Side-chain changes in a nanobody directed at archaeal translation initiation factor 1A

The site on archaeal translation initiation factor 1A mixes acidic loops with a helix bearing arginine and tryptophan, so a binder must accommodate both charges alongside nonpolar surface. All structures and outcomes here were computed, and none rests on a binding measurement.

Target: MPKKKYKSHEVIEIKDVRVPIEGEVLGVVERMVGNDKLVVNCTDGKTRLARIRGKFKKKVWIRNGDIVLVAPWDFQDDRADIVWRYNEGEVKWLKSRGYLSGLNV

Starting nanobody: QVQLAESGGGLVQPGGSLRLSCSASGGSFKFILMGWYRQAPGKQRELVASILHSSPRSTNYADSVKGRFTISRDNVEKRVYLEMNNLKPEDTAVYYCNAHYRGKDYWGQGTQVTVSS

Computed backbone of the complex, before any changes:
């Protein structure tokens, strides 16, 4: 007998997708450049050199093509900190709402 | 405190056009994502179009309206528009303006669009 599909659990998890607030912007990782730094193409049309800091280094495997949330530095807008990395389900949700429409992803 | 107000709905013949307008007021937040949803009787509310605040102007459309509808926004006046062309009976619905901010959706009261002979 085929297994029954479970819809409710998947929908519940997607509802909690972190979205940008003031001082944050979404982007796609273009390439890793070493020393915990990466080039991110952001939805505001800017490319930034972002760094991975603190607990993120220990928890997160970031690859080219990943969707990330960055926080640009106050007085150096071409630099940023990585604050979140999205999984596949979260990326689909962001795309469906139009959060990623400024990116080639 | 955020208030959204729609206008521009009405009755139109198939093949006709309407332009919806939404004004936003209240709060002092940046509207990262704004858009239009619609709900026909007995159906779930569905996304029609959305637009980001950021540049370049970034838009998203439901497949059923691509090429017929155009979303735009005026960030200074906090308005969003939906230009609807070549309207079809299946476009009949209540249209809602939406703003998404800090994980919460804000809705207007809706404007009726009816496409009928």
């Amino acid at each position: 007998m085929p297994k029954k599909k479970y819809k409710s659990h998947e929908v519940i998890e997607i509802k909690d997708v972190r979205v940008p607030i003031e001082g944050e912007v979404l982007g796609v990782v273009e390439r890793m450049v070493g020393n915990d730094k990466l080039v991110v193409n952001c939805t505001d049309g800017k490319t930034r050199l972002a760094r991975i800091r603190g607990k993120f280094k220990k928890k997160v495997w970031i690859r080219n093509g990943d969707i990330v949330l960055v926080a640009p530095w106050d007085f150096q807008d071409d630099r940023a900190d990585i604050v979140w990395r999205y999984n596949e389900g979260e990326v689909k949700w962001l795309k469906s709402r139009g959060y990623l429409s400024g990116l080639n992803v | 405190q955020v208030q959204l107000a729609e206008s521009g709905g009405g009755l139109v013949q198939p093949g006709g056009s309407l332009r919806l307008s939404c004004s936003a007021s209240g709060g002092s937040f940046k509207f990262i994502l704004m858009g239009w949803y619609r709900q026909a009787p007995g159906k779930q509310r569905e996304l029609v179009a959305s637009i980001l605040h950021s540049s370049p102007r970034s838009t998203n459309y439901a497949d059923s309206v691509k090429g017929r509808f155009t979303i735009s926004r005026d960030n200074v006046e906090k308005r969003v528009y939906l230009e609807m062309n070549n309207l079809k009976p299946e476009d009949t619905a209540v249209y809602y303006c939406n703003a998404h901010y800090r994980g919460k959706d804000y809705w207007g009261q809706g404007t009726q669009v009816t496409v009928s002979s």

Residues are numbered sequentially along each chain, not by an antibody convention. Initially, binder Y37, S50, N98 and D105 made polar contacts with target R97, while binder I32, L33, L52 and H100 lay against target Y99. Each candidate was made from, and compared with, the reference, meaning the best design up to that point.

Following F31->Y in CDR1, the binder was predicted to bind more strongly. F31 had no steady contact, whereas Y31 rested against target I21 and E22. The pose shifted, bringing binder H53 onto target T43 and D44 and removing contacts made by binder I32, S50 and N60, so the gain may not have been purely local. This candidate became the reference.

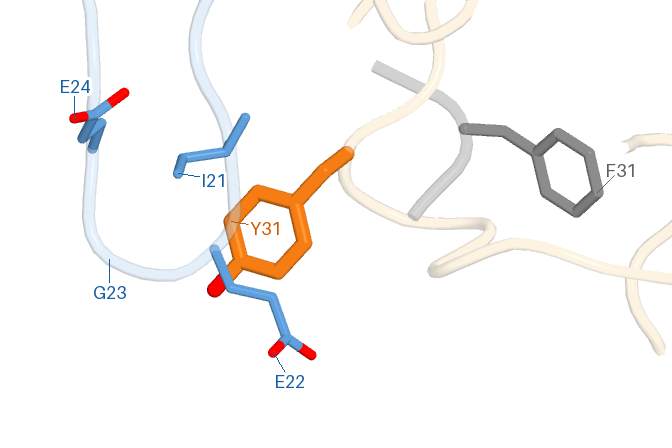
F31->Y near target I21 and E22, with the old binder laid onto the new pose, the old side chain gray, the new one orange and target residues blue. Only one of the repeated predictions is pictured each time, with dashes for its possible hydrogen bonds; only those that persist from model to model count as bonds in the text.

The sequence containing D105->A in CDR3 was predicted to bind much more loosely. Aspartate had formed a salt bridge with target R97, which alanine cannot do, and no reliable pose emerged. The charge pair probably helped anchor the binder.

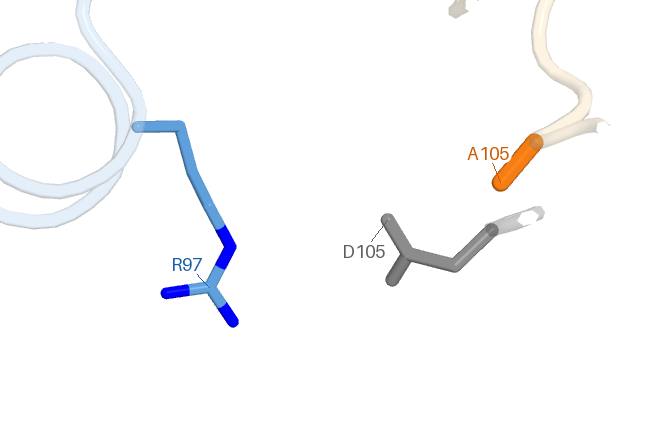
D105->A beside target R97.

Computed affinity following Y31->W and L33->R in CDR1 turned out far lower, and the binder could not be placed with confidence. Y31 had lain against target I21 and E22, and L33 against target R97 and Y99. Tryptophan added bulk and arginine risked repelling R97, but their effects were not separated.

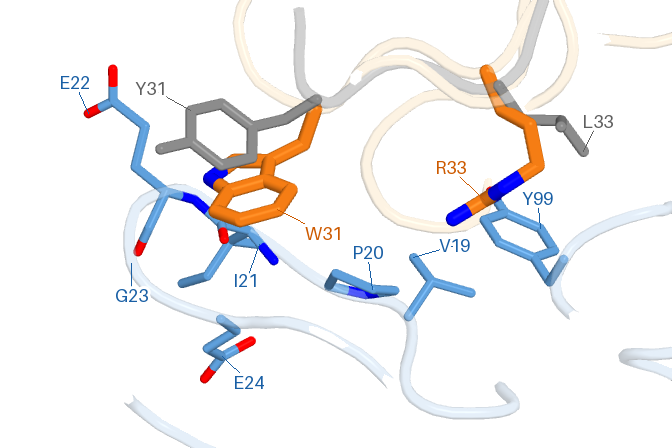
Y31->W and L33->R, laid onto the earlier pose, near target I21, E22 and Y99.

Taken on its own, H100->D in CDR3 appeared to disfavor predicted binding strongly. The histidine had packed against target W93, R97 and Y99 and hydrogen-bonded to Y99. Aspartate gave no dependable pose, suggesting that a small carboxylate could not replace a ring among these aromatic neighbors, even near an arginine.

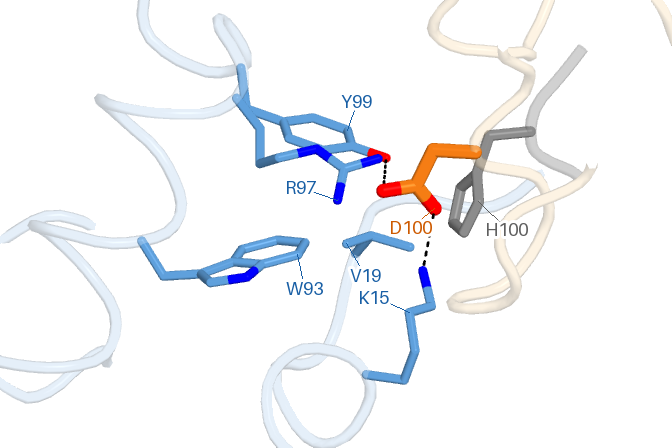
H100->D among target W93, R97 and Y99.

With S28->R in CDR1, modelled affinity was lowered relative to the reference. Serine had touched and hydrogen-bonded to target E22, and arginine kept touching it while forming a salt bridge. These contacts did not explain the decline, though an exposed ion pair may barely repay the cost of ordering a long side chain.

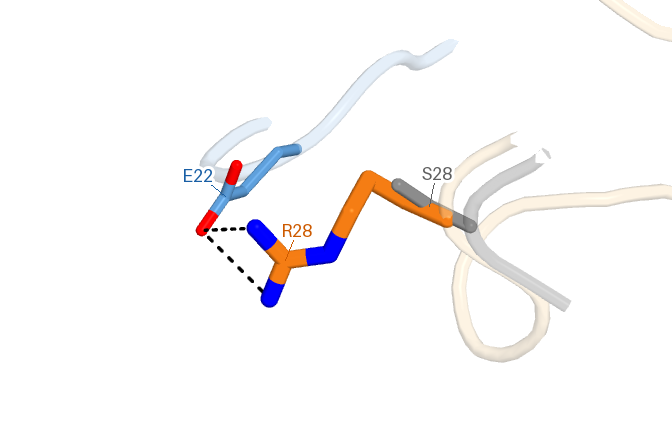
S28->R beside target E22.

There was reason to expect that S50->Y in CDR2 made binding much weaker. The serine had only grazed target R97 and G98, and with tyrosine the placement of the binder became uncertain. There was probably too little room for a ring.

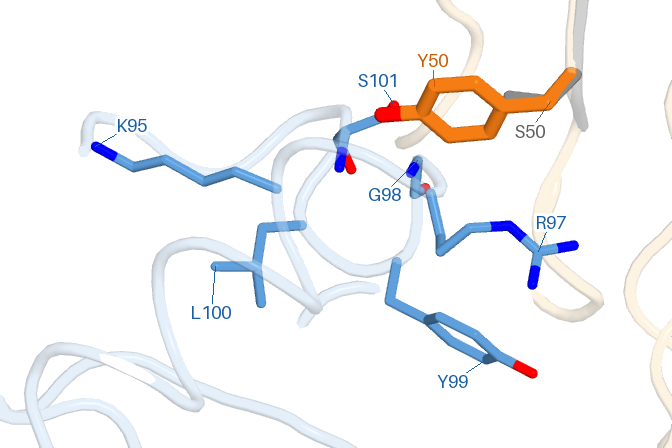
S50->Y, laid onto the earlier pose, near target R97, G98 and Y99.

Following R57->P and S58->T in CDR2, the binder was predicted to bind far more weakly and lacked a credible pose. R57 had hydrogen-bonded to the backbone of target G102, partly through its own backbone, and S58 to the backbone of target T43. Proline has no amide hydrogen and threonine adds a branch, so either could have disturbed this arrangement.

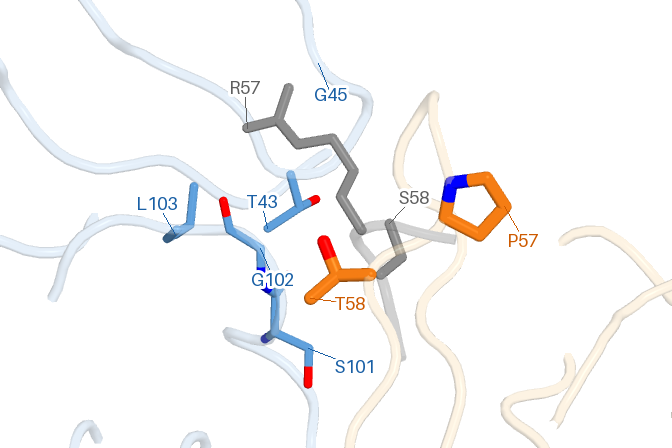
R57->P and S58->T, laid onto the earlier pose, near target T43 and G102.

The sequence containing S50->H and L52->S in CDR2 bound much more loosely in the prediction, with no trustworthy pose. Histidine put a ring where serine had brushed target R97 and G98, while L52->S removed nonpolar packing against target T43 and Y99. Crowding, lost packing or both could have been responsible.

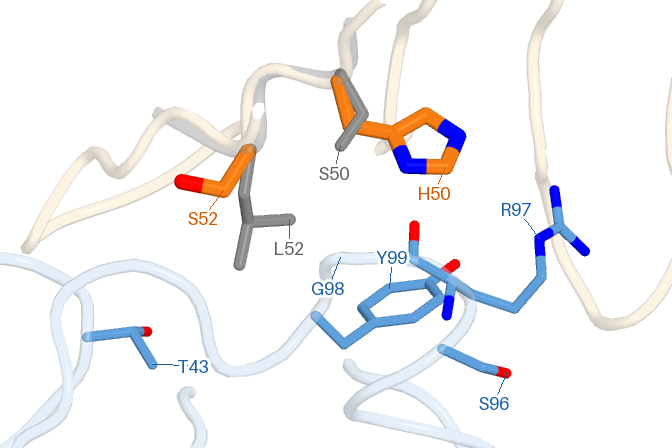
S50->H and L52->S, laid onto the earlier pose, near target T43, R97 and Y99.

Predicted affinity following S28->D in CDR1 and S55->N in CDR2 turned out lower. D28 replaced a hydrogen bond to target E22 with a nearby like charge. N55, unlike the serine, reached target D44 and the backbone of T43, and binder S58 gained contact with target S101, but binder H53 lost its hold on T43 and D44. Repulsion and the loss of the H53 contacts may both have contributed.

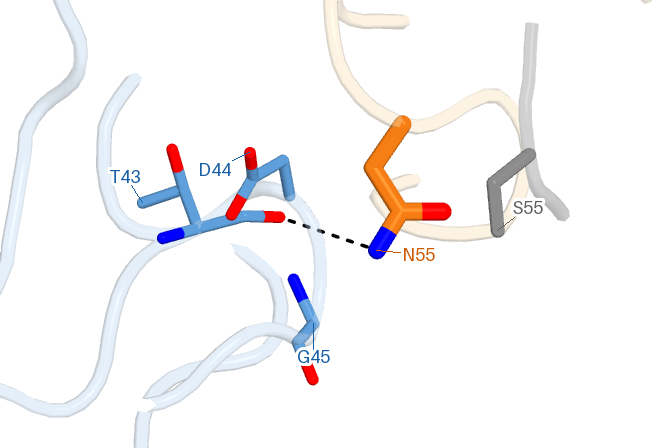
S55->N near target T43 and D44, with the old binder laid onto the new pose.

By itself, L33->F in CDR1 appeared highly unfavorable to computed binding. Leucine had fitted against target R97 and Y99, whereas phenylalanine yielded no convincing pose. Nonpolar character alone seemed insufficient here, and shape probably mattered.

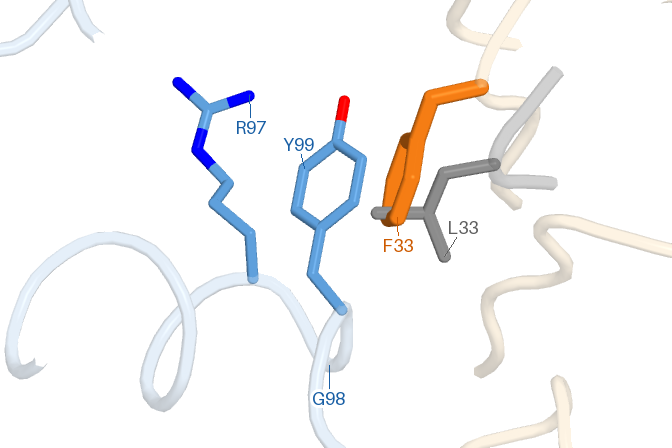
L33->F beside target R97 and Y99.

With H53->S and P56->S in CDR2, expected affinity was lowered. S53 lost the histidine's packing on target T43 and D44 and its hydrogen bond to T43. S56 gained a bond to the T43 backbone and binder S58 touched target S101, but binder R57 released target G102. The new contacts apparently did not offset the losses.

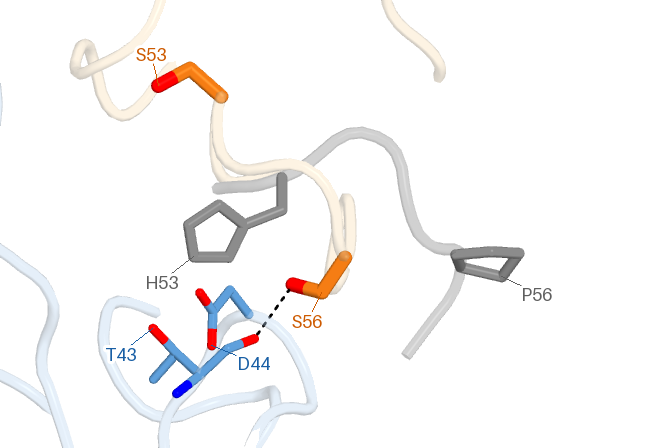
H53->S and P56->S near target T43 and D44.

The computation gave reason to expect that L52->M and S54->A in CDR2 made binding much stronger. M52 kept the leucine's packing on target Y99 but left T43, and position 54 had no steady contact before or after. Elsewhere, binder S50 bonded to the backbone of target R97, binder T59 bonded through its backbone to target S101, and binder R102 met target I21. Flexible methionine may have let the interface settle, although neither change was tested alone. Both were kept in the new reference.

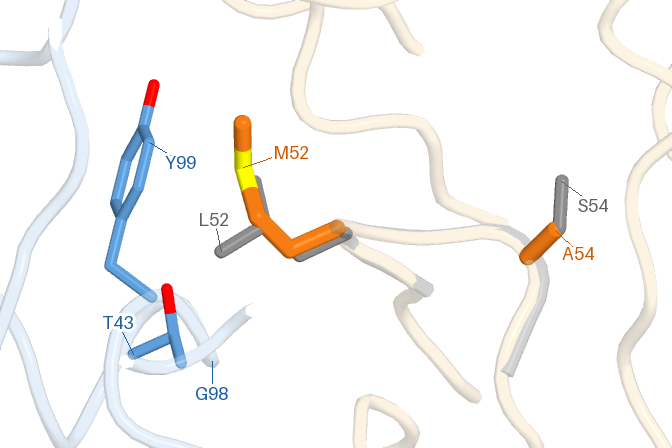
L52->M and S54->A near target T43, G98 and Y99.

Following L33->S in CDR1, the binder was predicted to bind far more weakly and could not be positioned reliably. Serine was probably too small and polar to cover target R97 and Y99 as leucine had. Together with the phenylalanine result, this suggested a requirement for a medium-sized aliphatic side chain.

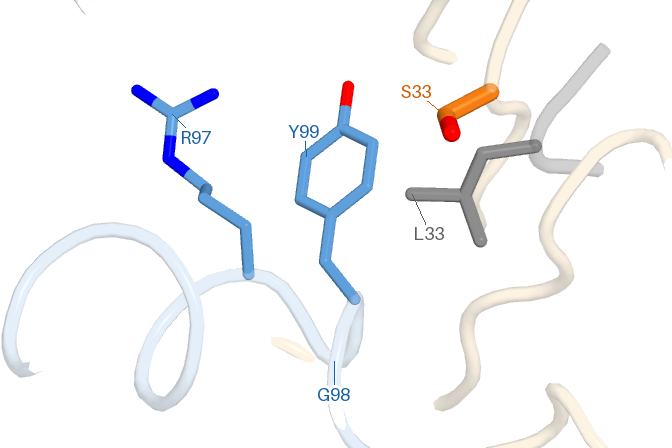
L33->S beside target R97 and Y99.

The sequence containing S58->Q in CDR2 was modelled as binding much more loosely, with its pose in doubt. Serine had hydrogen-bonded to the backbone of target T43. Glutamine can also donate such a bond, but was perhaps too long for the space.

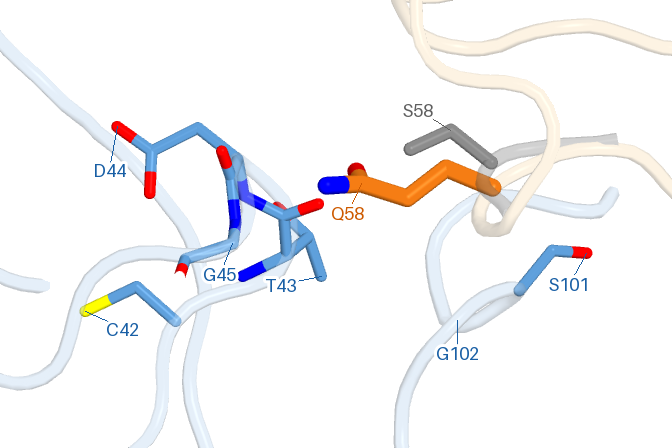
S58->Q, laid onto the earlier pose, near target T43, S101 and G102.

Computed affinity following T59->L in CDR2 turned out higher. Both residues bonded to target S101 through their own backbone, so the contacts did not account for the gain. This candidate became the reference.

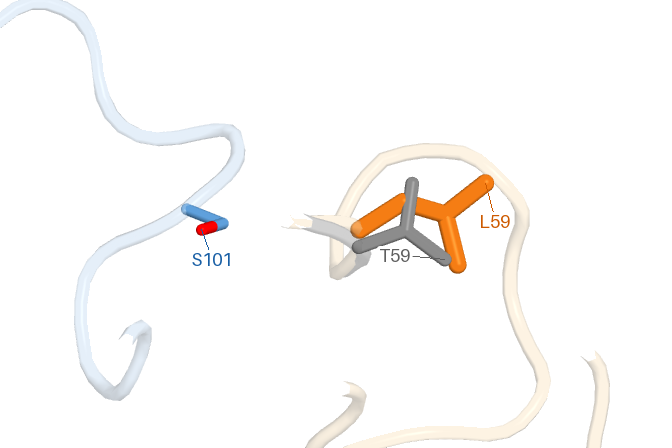
T59->L beside target S101.

Taken alone, D105->Y in CDR3 appeared to disfavor predicted binding sharply, leaving no well-supported pose. Like alanine, tyrosine removed the salt bridge with target R97. That both small and large neutral residues fared badly pointed to a need for the negative charge.

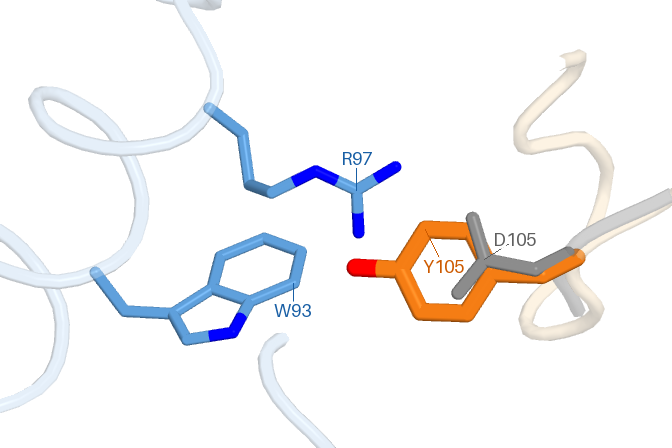
D105->Y, laid onto the earlier pose, near target W93 and R97.

The best design carried F31->Y, L52->M, S54->A and T59->L. It had a confidently modelled interface and was predicted to bind far more strongly than the starting nanobody.

Final nanobody: QVQLAESGGGLVQPGGSLRLSCSASGGSFKYILMGWYRQAPGKQRELVASIMHASPRSLNYADSVKGRFTISRDNVEKRVYLEMNNLKPEDTAVYYCNAHYRGKDYWGQGTQVTVSS

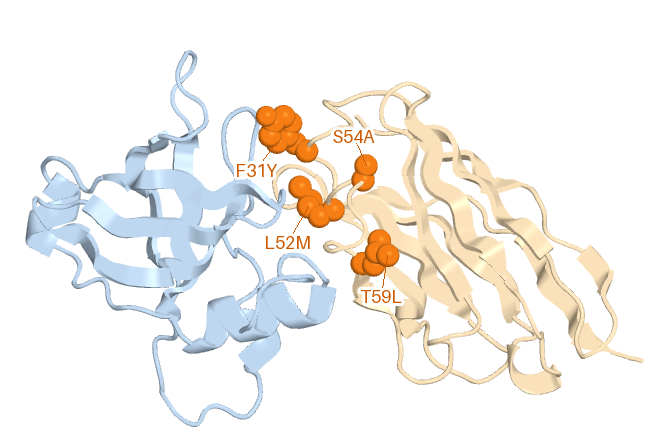
The final complex, with the target pale blue, the binder pale orange and the side chains that differ from the start as orange spheres.

Overall, the predictions favored a binder that enclosed target R97 and Y99. R97 was best served by an acid at binder position 105, alongside hydrogen bonds from binder Y37, S50 and N98. Packing around Y99 came from leucine at 33, histidine at 100 and methionine at 52, the last introduced together with alanine at 54. At target I21 and E22, the predictions favored binder Y31 and a small neutral donor at 28, with binder Y101 and R102 adding contacts. On the other flank, binder H53 and S58 suited target T43, while binder R57 and L59 used their backbones to hold target G102 and S101. The predictions argued against neutralizing 105, replacing the ring at 100 with an acid, resizing 33 or enlarging the serines at 50 and 58. Charge at 28 and proline at 57 also looked unfavorable, although aspartate at 28 and the proline were tested only alongside other changes.